Editing a minibinder against a fungal STE-domain protein

The target is a fungal STE-domain-containing protein, possibly just one domain of it: MENKTQTPLKTLDELNFFLSNAPKNWKTGDVIKRFQIYEHEYISCVYWENQHFITGTDIVKALTFRFKIQGHEIKNVKKFEEGIFSDLRNLKPGIDSSLEEPKSPFLELLYKHKCIRTQKKQKVFFWYSVPYDRLYQVKKKKVYVYKQYIYINYYIVFVFFFLY

The starting binder is a helical minibinder of 78 residues: MTKKEFIDELAELMRQIASETDDDKQFEYLQKFFKVILENIGLASKEALIKALNKVYQIVEEGDTEGLEEFIKELKSQ

Predicted structure:
Amino acid sequence: MENKTQTPLKTLDELNFFLSNAPKNWKTGDVIKRFQIYEHEYISCVYWENQHFITGTDIVKALTFRFKIQGHEIKNVKKFEEGIFSDLRNLKPGIDSSLEEPKSPFLELLYKHKCIRTQKKQKVFFWYSVPYDRLYQVKKKKVYVYKQYIYINYYIVFVFFFLY
Amino acid sequence: MTKKEFIDELAELMRQIASETDDDKQFEYLQKFFKVILENIGLASKEALIKALNKVYQIVEEGDTEGLEEFIKELKSQ
């Protein structure tokens, strides 16, 4: 029995609209714009030094949400999310992200707004640099290919057991 | 290869699969795991190999790495 099943509070179209348009129509002094995907779970667009940013944690949330709402089963969410974090290593500092030193002024802002849990050295990504469709398709392909490989090789080993 | 060498190599591959966070590197270890089993399928009991396959499934598909070192100790003791 599941203790809790999260009910999506948004559609995929609404998420895609937010990802495409969040930096638009900001008033002077605005710092953060939030998109709620589940009860108590948000994706934040953060304004800093004339640019808009997203945290790695929120990129993972967006991709995981898309994966779930498209009907894909995720048996171990933590493992799935760790794999996406590993894929984010391909987004380079200075081009796709700002690499923030511990307790930088930007990390202090993110921490105060609860966008990050720790102020350790980490990347914060430029909003428009994140290739959500490519990241999603790569992850989807990996999940499919690896599952098929495991299934086929279990079958091959099982056939050998019957021959011996 | 000896039975001991075979089991030791499987155990190390299982540890590498369990600890690797990069999908592509983990997949490379998984490929080696199946290759080693198929090349040496007669060196261990069917029961031992099925248990190792099930443990790798738990690691890869379910993300369950709990009790891996205890499992490896039991596997080596046979």

The site centers on a helical stretch of the target, running from Lys139 and Lys142 through Tyr146, Tyr149, Ile150 and Tyr154 to Val157, Phe158 and Phe161. Nearby lie a loop carrying Lys75 and Asn76 and a helix carrying Lys79 and Ser86. The binder meets this surface mainly with its second and third helices.

Every structure and every gain, loss or tie here is computed, not measured. Each variant is compared with the baseline, the best design up to that point.

What is the best estimate: does Leu53Lys strengthen, weaken or preserve binding? Prediction: it weakens binding greatly. Leu53, in the binder's third helix, rests against target Tyr154 and Val157, and with lysine there the binder has no reliable placement. Burying a charge against these uncharged side chains is probably too costly.

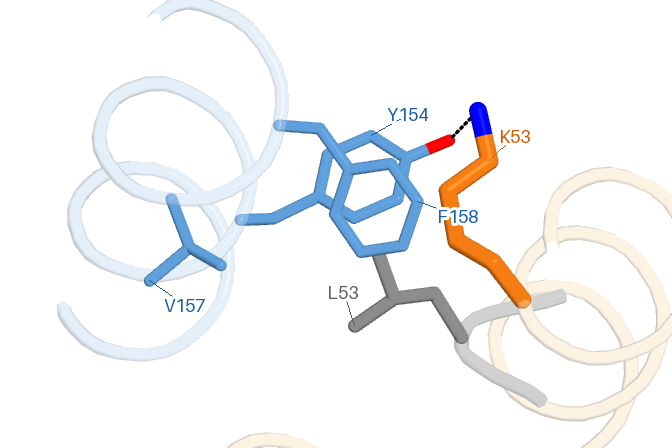
Leu53Lys beside target Tyr154, Val157 and Phe158, with the old side chain gray, the new one orange and target residues blue. Here and below, any dashes link polar atoms that lie close in one sampled model; the text counts only contacts that most of the models share.

Does the Gln31Gly variant show enhanced affinity over the baseline? Prediction: no, diminished. Gln31, in the second helix, lies against target Tyr149, which glycine hardly reaches. Binder Leu30 also loses that ring, although Thr21 picks up target Glu82. Uncovering the tyrosine may explain the decline, along with glycine's tendency to loosen helices.

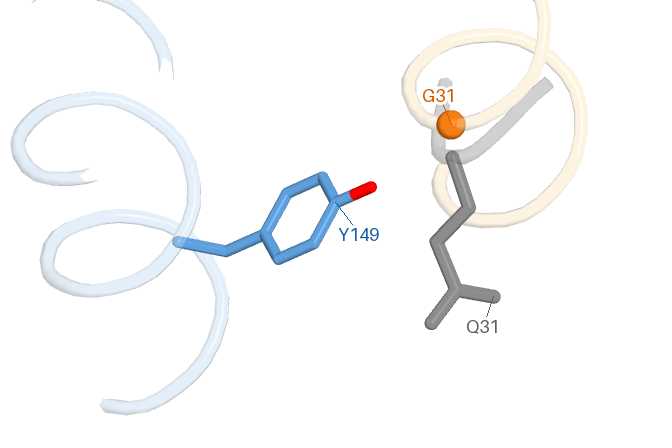
Gln31Gly beside target Tyr149.

Is Leu53Arg/Tyr57Asp/Ile59Ala/Gly63Arg harmful or helpful to the complex? Prediction: very harmful. No convincing complex forms in the model. In the baseline, Tyr57 grazes target Lys75 and Ile150, Ile59 has no lasting contact, and the backbone of loop residue Gly63 hydrogen bonds to target Asn76. Another positive charge at position 53 is a likely cause, but the edits cannot be separated.

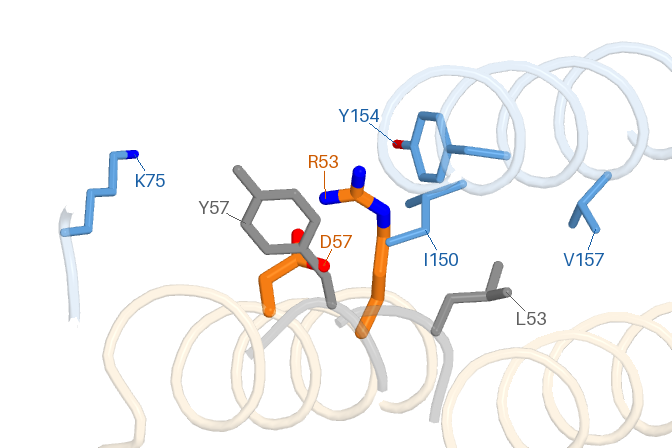
Leu53Arg and Tyr57Asp with target Lys75, Ile150, Tyr154 and Val157.

Is Ile50Val something I would regret ordering, as far as binding goes? Prediction: not really; binding is about unchanged. Ile50, in the third helix, touches target Phe161, and valine touches both Phe158 and Phe161, while binder Asp23 loses its contacts with target Tyr146. Either branched, nonpolar side chain seems to suit these rings. The baseline keeps isoleucine.

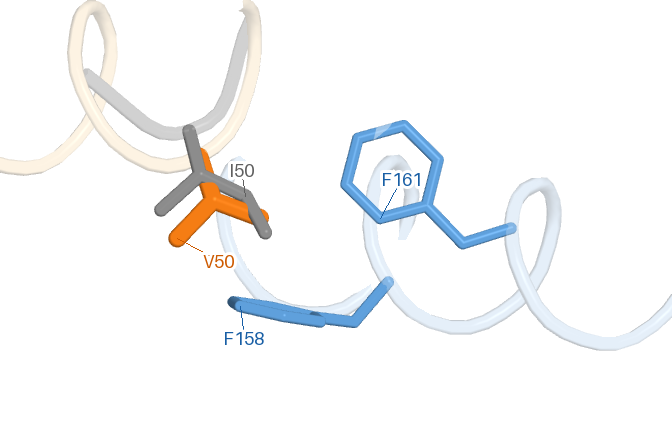
Ile50Val beside target Phe158 and Phe161.

Does Asp24Glu/Phe27Asp/Ile50Val/Glu61Ala reduce the binder's affinity? Prediction: yes, it seems to fall sharply. The model cannot place this binder with confidence. Baseline Asp24 forms a salt bridge with target Lys142 and a hydrogen bond with Tyr146, while Glu61 only brushes the target. Phe27 nestles against target Tyr146 and Tyr149, so replacing its ring with a small acid is a plausible cause, though that edit is not tested alone.

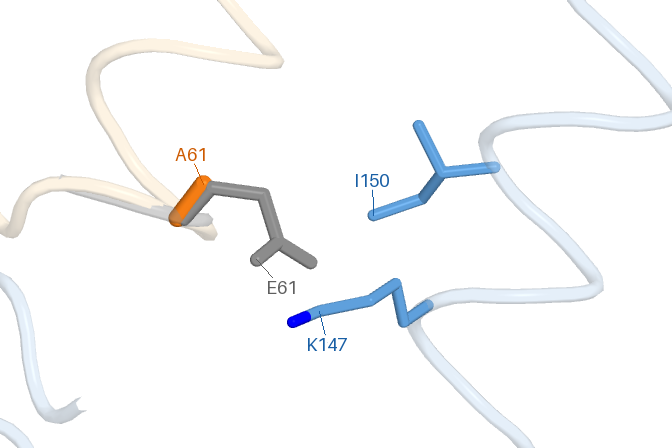
Glu61Ala near target Lys147 and Ile150, with the variant laid onto the earlier design's pose.

Might Tyr57Leu make this a weaker binder, or a stronger one? Prediction: stronger. Tyr57, in the third helix, only skims target Lys75 and Ile150, whereas leucine settles against target Tyr154. Binder Glu61 gains a salt bridge with target Lys75, although Asp23 loses Tyr146 and Leu30 loses Tyr149. The compact leucine may fit the target helix better than the long phenol. This variant becomes the baseline.

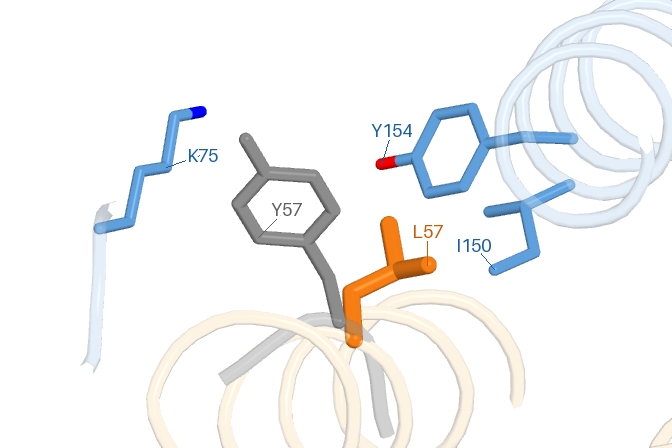
Tyr57Leu with target Lys75, Ile150 and Tyr154.

By the best estimate, does Asp24Glu/Gln26Glu/Leu53Phe/Glu62Ser strengthen, weaken or preserve binding? Prediction: it strengthens binding greatly. In the second helix, Gln26 offers a hydrogen bond to target Lys79, but Glu26 forms salt bridges with both Lys79 and Lys142 and leans on Tyr146. Glu24 gives up the aspartate's bonds to Lys142 and Tyr146.

In the third helix, Phe53 keeps target Tyr154 and Val157 and adds Phe158. Ser62 fits against target Glu73 and Lys75 and bonds backbone to backbone with Lys75 and Asn76, where Glu62 bonds only to Asn76. The backbones of binder Ile17, Ala18 and Glu20 now also engage target Lys79, while binder Ile37, Lys46 and Asn54 lose contacts. Better charge pairing and fuller packing may both contribute, and all four edits enter the baseline together.

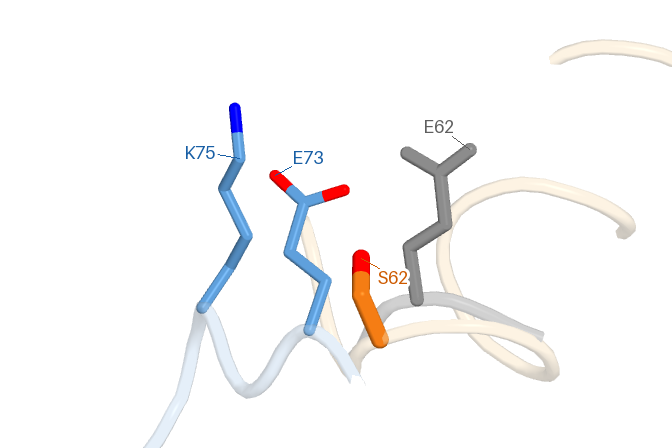
Glu62Ser beside target Glu73 and Lys75, with the old binder laid onto the new pose.

Does Glu26Asp enhance affinity relative to the baseline? Prediction: no, it is much diminished. Aspartate keeps the salt bridge with target Lys79 but no longer reaches Lys142 or Tyr146, and binder Asp22 loses its hydrogen bond to target Ser86. The charge is the same, so glutamate's extra methylene appears to matter, letting it span both lysines.

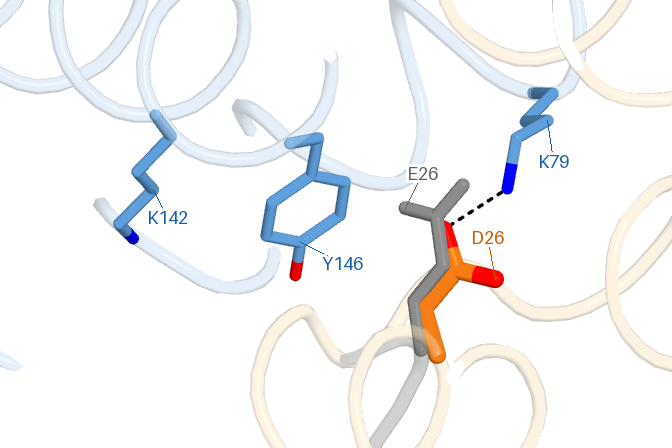
Glu26Asp with target Lys79, Lys142 and Tyr146.

Does Asp22Leu/Glu26Lys/Phe34Trp/Phe53Met harm or help the complex? Prediction: it does great harm. No dependable binding arrangement emerges. Leucine cannot reproduce the bonds from loop residue Asp22 to target Ser86 and Arg89, and Lys26 would face target lysines that repel it. Tryptophan might crowd target Tyr149, Ile150 and Asn153, where Phe34 sits, and methionine removes the ring at position 53. Any of these could contribute.

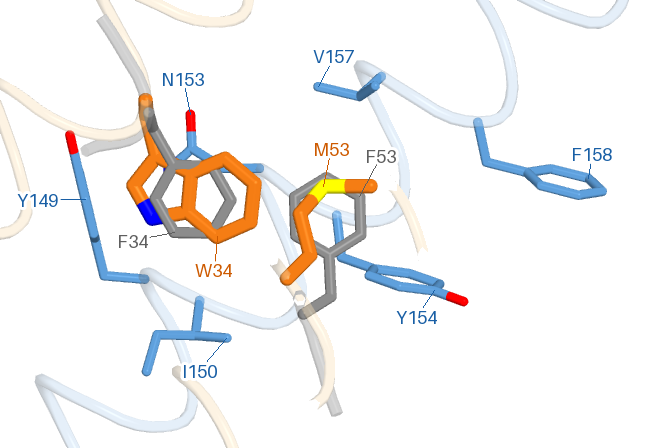
Phe34Trp and Phe53Met with target Tyr149, Ile150, Asn153, Tyr154, Val157 and Phe158.

Would I regret ordering Asp22Tyr/Lys46Met/Glu61Lys/Thr65Leu, or be glad of it? Prediction: probably regret; binding gets much worse. The binder adopts a different pose. Tyr22 abandons target Ser86 and Arg89 for Lys79, Phe80 and the backbone of Lys75. Lys61 loses the glutamate's salt bridge, which in this baseline is with target Lys147. Position 46 shifts from target Phe158 to Phe161, and position 65 loses its faint touch on Asn76. Removing acids that pair with target bases may be what unsettles the pose.

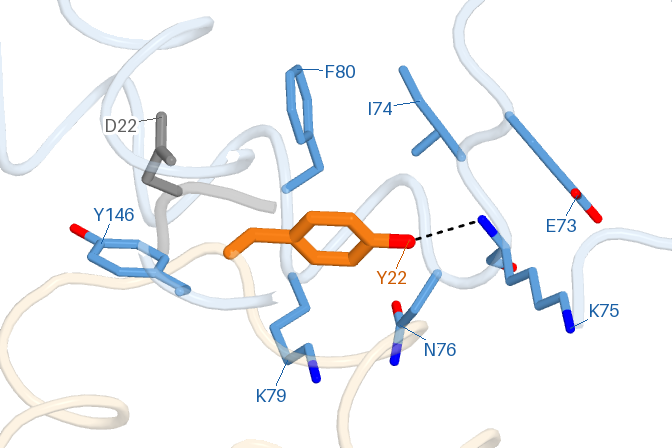
Asp22Tyr near target Lys75, Lys79 and Phe80, with the old binder laid onto the new pose.

Does Lys35Asn reduce affinity for the target? Prediction: no, affinity seems steady. Neither side chain at this second-helix position makes lasting contact with the target, which probably explains the tolerance. Binder Lys46 gains a contact with target Phe161 to no evident benefit, and the baseline keeps Lys35.

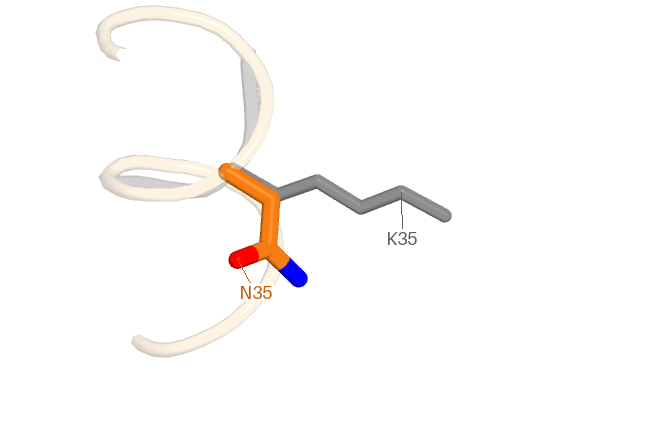
Lys35Asn, with no target residue close enough to be drawn.

Might Phe27His/Leu49Ile/Val56Thr/Glu61Met make this a weaker binder? Prediction: yes, far weaker. Its position on the target becomes uncertain. Histidine and threonine bring polarity to where Phe27 meets target Tyr146 and Tyr149 and where Val56 meets Ile150. Methionine cannot pair with the charge of target Lys147, and isoleucine reshapes the side chain facing Phe161. Several modest mismatches may add up.

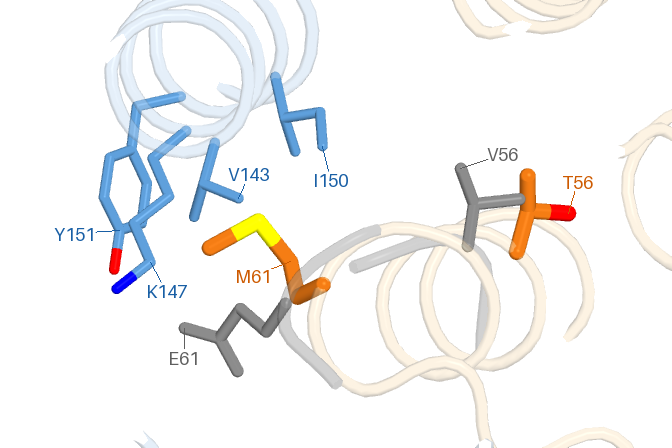
Glu61Met and Val56Thr with target Val143, Lys147, Ile150 and Tyr151.

Is Asp64Tyr estimated to strengthen, weaken or preserve binding? Prediction: it weakens binding greatly. Asp64, in the loop after the third helix, lies against target Lys75 and forms a salt bridge with it. Tyrosine keeps the contact without the charge, and binder Ser62 slips away from target Glu73. This lysine appears to need an acidic partner more than a large surface.

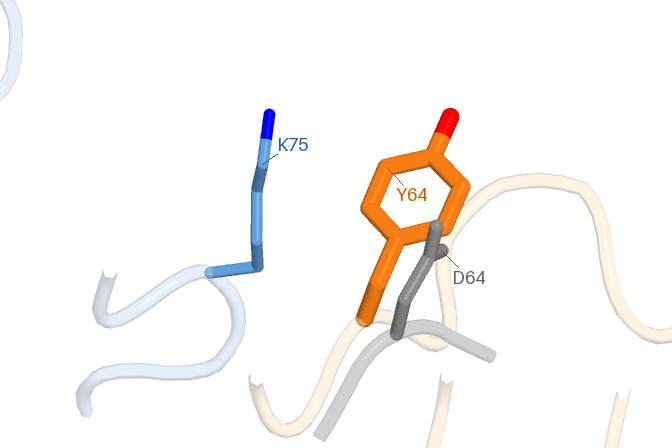
Asp64Tyr beside target Lys75.

Does the Glu26Thr/Leu38Asp/Ile41Lys/Val60Ala variant show enhanced affinity? Prediction: no, greatly diminished. The model finds no trustworthy fit. Threonine lacks the charge and reach of Glu26. Charges replace Leu38, which covers target Val157, and loop residue Ile41, which covers Val157, Phe160 and Phe161. Alanine offers target Tyr146 and Ile150 less surface than Val60 does. Each change is plausibly costly, but their shares are unknown.

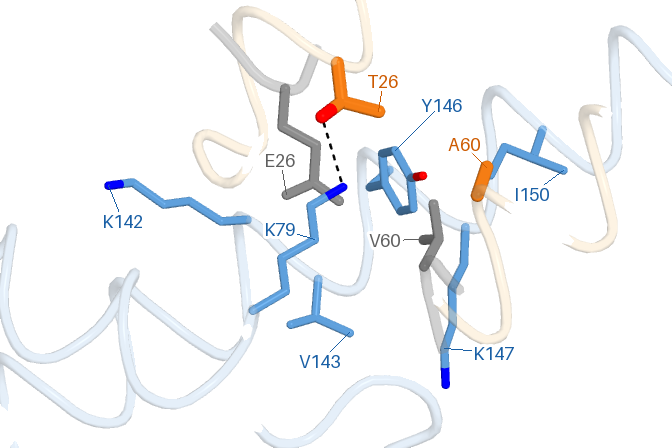
Glu26Thr and Val60Ala with target Lys79, Lys142, Tyr146 and Ile150.

Is Asp22Asn/Phe53Leu/Leu57Ile/Ser62Asn harmful or helpful to the complex? Prediction: very harmful. Asn22 loses the bonds to target Ser86 and Arg89, and Leu53 no longer reaches Phe158. Asn62 still touches target Lys75 but loses the backbone pairing with that loop. Position 57 moves from target Lys147 and Tyr151, its partners in this baseline, to Ile150 and Tyr154. Extra packing by binder Ile37 and Leu38 apparently cannot offset the losses.

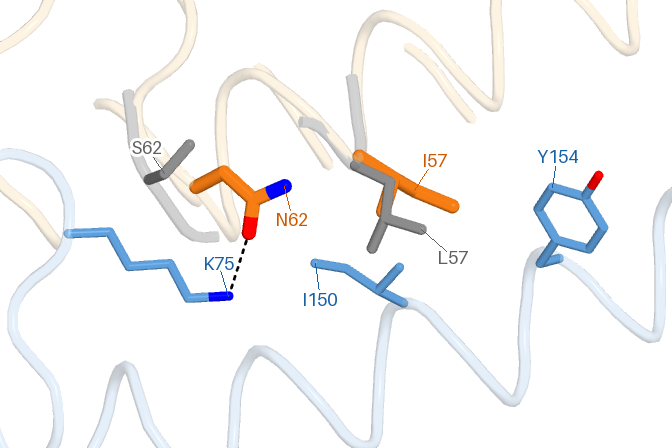
Ser62Asn and Leu57Ile with target Lys75, Ile150 and Tyr154, the old binder laid onto the new pose.

Is Glu24Arg/Glu26Ile/Phe34Glu/Leu57Glu an order I would regret? Prediction: probably; binding gets far worse. The binder cannot be positioned reliably. Isoleucine removes the salt bridges of Glu26, and arginine adds positive charge near a lysine-rich part of the target. Glutamates replace Phe34 and Leu57, which rest on the target's tyrosine-lined helix. Both charge pairing and nonpolar packing presumably suffer.

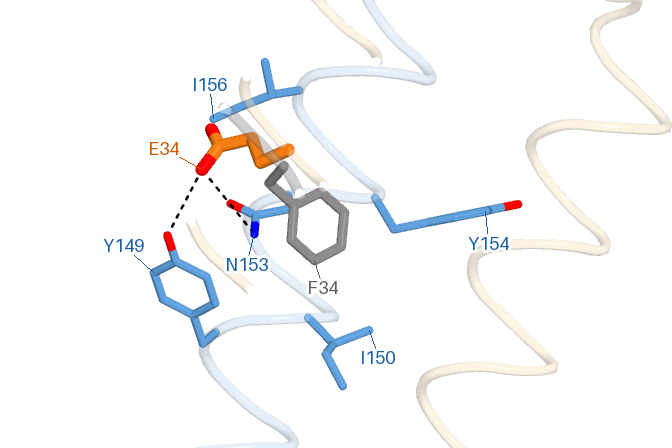
Phe34Glu with target Tyr149, Ile150, Asn153, Tyr154 and Ile156.

Does Glu20Tyr reduce the binder's affinity? Prediction: yes, it seems to drop steeply. No credible complex is found. Glu20, in the loop after the first helix, bonds to target Lys79 only through its backbone, which tyrosine shares, so the contacts do not explain the result. A change in loop shape or overall charge is one possibility.

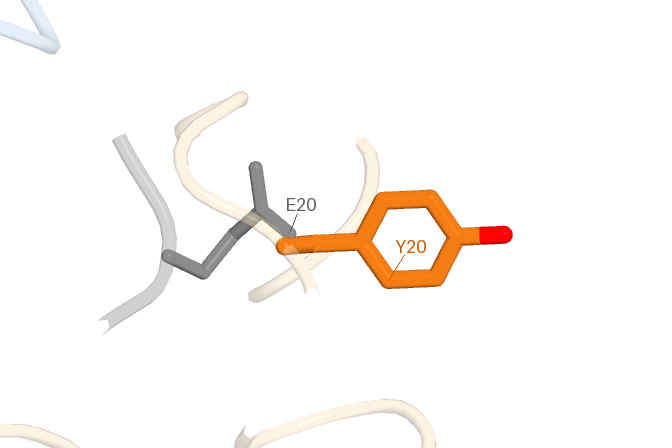
Glu20Tyr, with no target residue near enough to be drawn.

The best design overall carries Asp24Glu/Gln26Glu/Leu53Phe/Tyr57Leu/Glu62Ser. It is predicted to bind far better than the starting design, with a confidently modelled interface.

Its sequence is: MTKKEFIDELAELMRQIASETDDEKEFEYLQKFFKVILENIGLASKEALIKAFNKVLQIVESGDTEGLEEFIKELKSQ

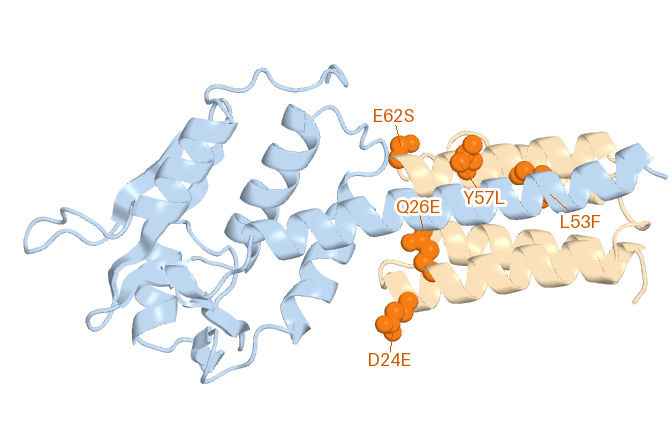
The final complex, with the target pale blue, the binder pale orange and the side chains that differ from the start as orange spheres.

The predictions favor a nonpolar binder face along the target's aromatic helix. Binder Phe27, Leu30, Gln31 and Phe34 cover target Tyr149 and its neighbors, while Val56, Leu57 and Val60 meet Ile150 and Tyr151. Leucine is preferred to tyrosine at position 57. Position 53 calls for a large nonpolar side chain, phenylalanine in the best design, against target Tyr154, Val157 and Phe158. Binder Leu38, Ile41, Leu49 and isoleucine or valine at position 50 cover the far end.

Around that face, the predictions favor acids placed to meet the target's bases. The clearest cases are binder Glu26, long enough to join target Lys79 and Lys142, and Asp64 beside Lys75. Binder Asp22 with target Arg89, Glu61 with Lys147, and Ser62 against the target loop also belong to the best design, though none is tested alone.

The changes to avoid, by these predictions, are charges in the nonpolar face, especially at position 53, shortening Glu26, losing the charge of Asp64, glycine at position 31 and tyrosine at position 20. Position 35, away from the target, appears to leave more freedom.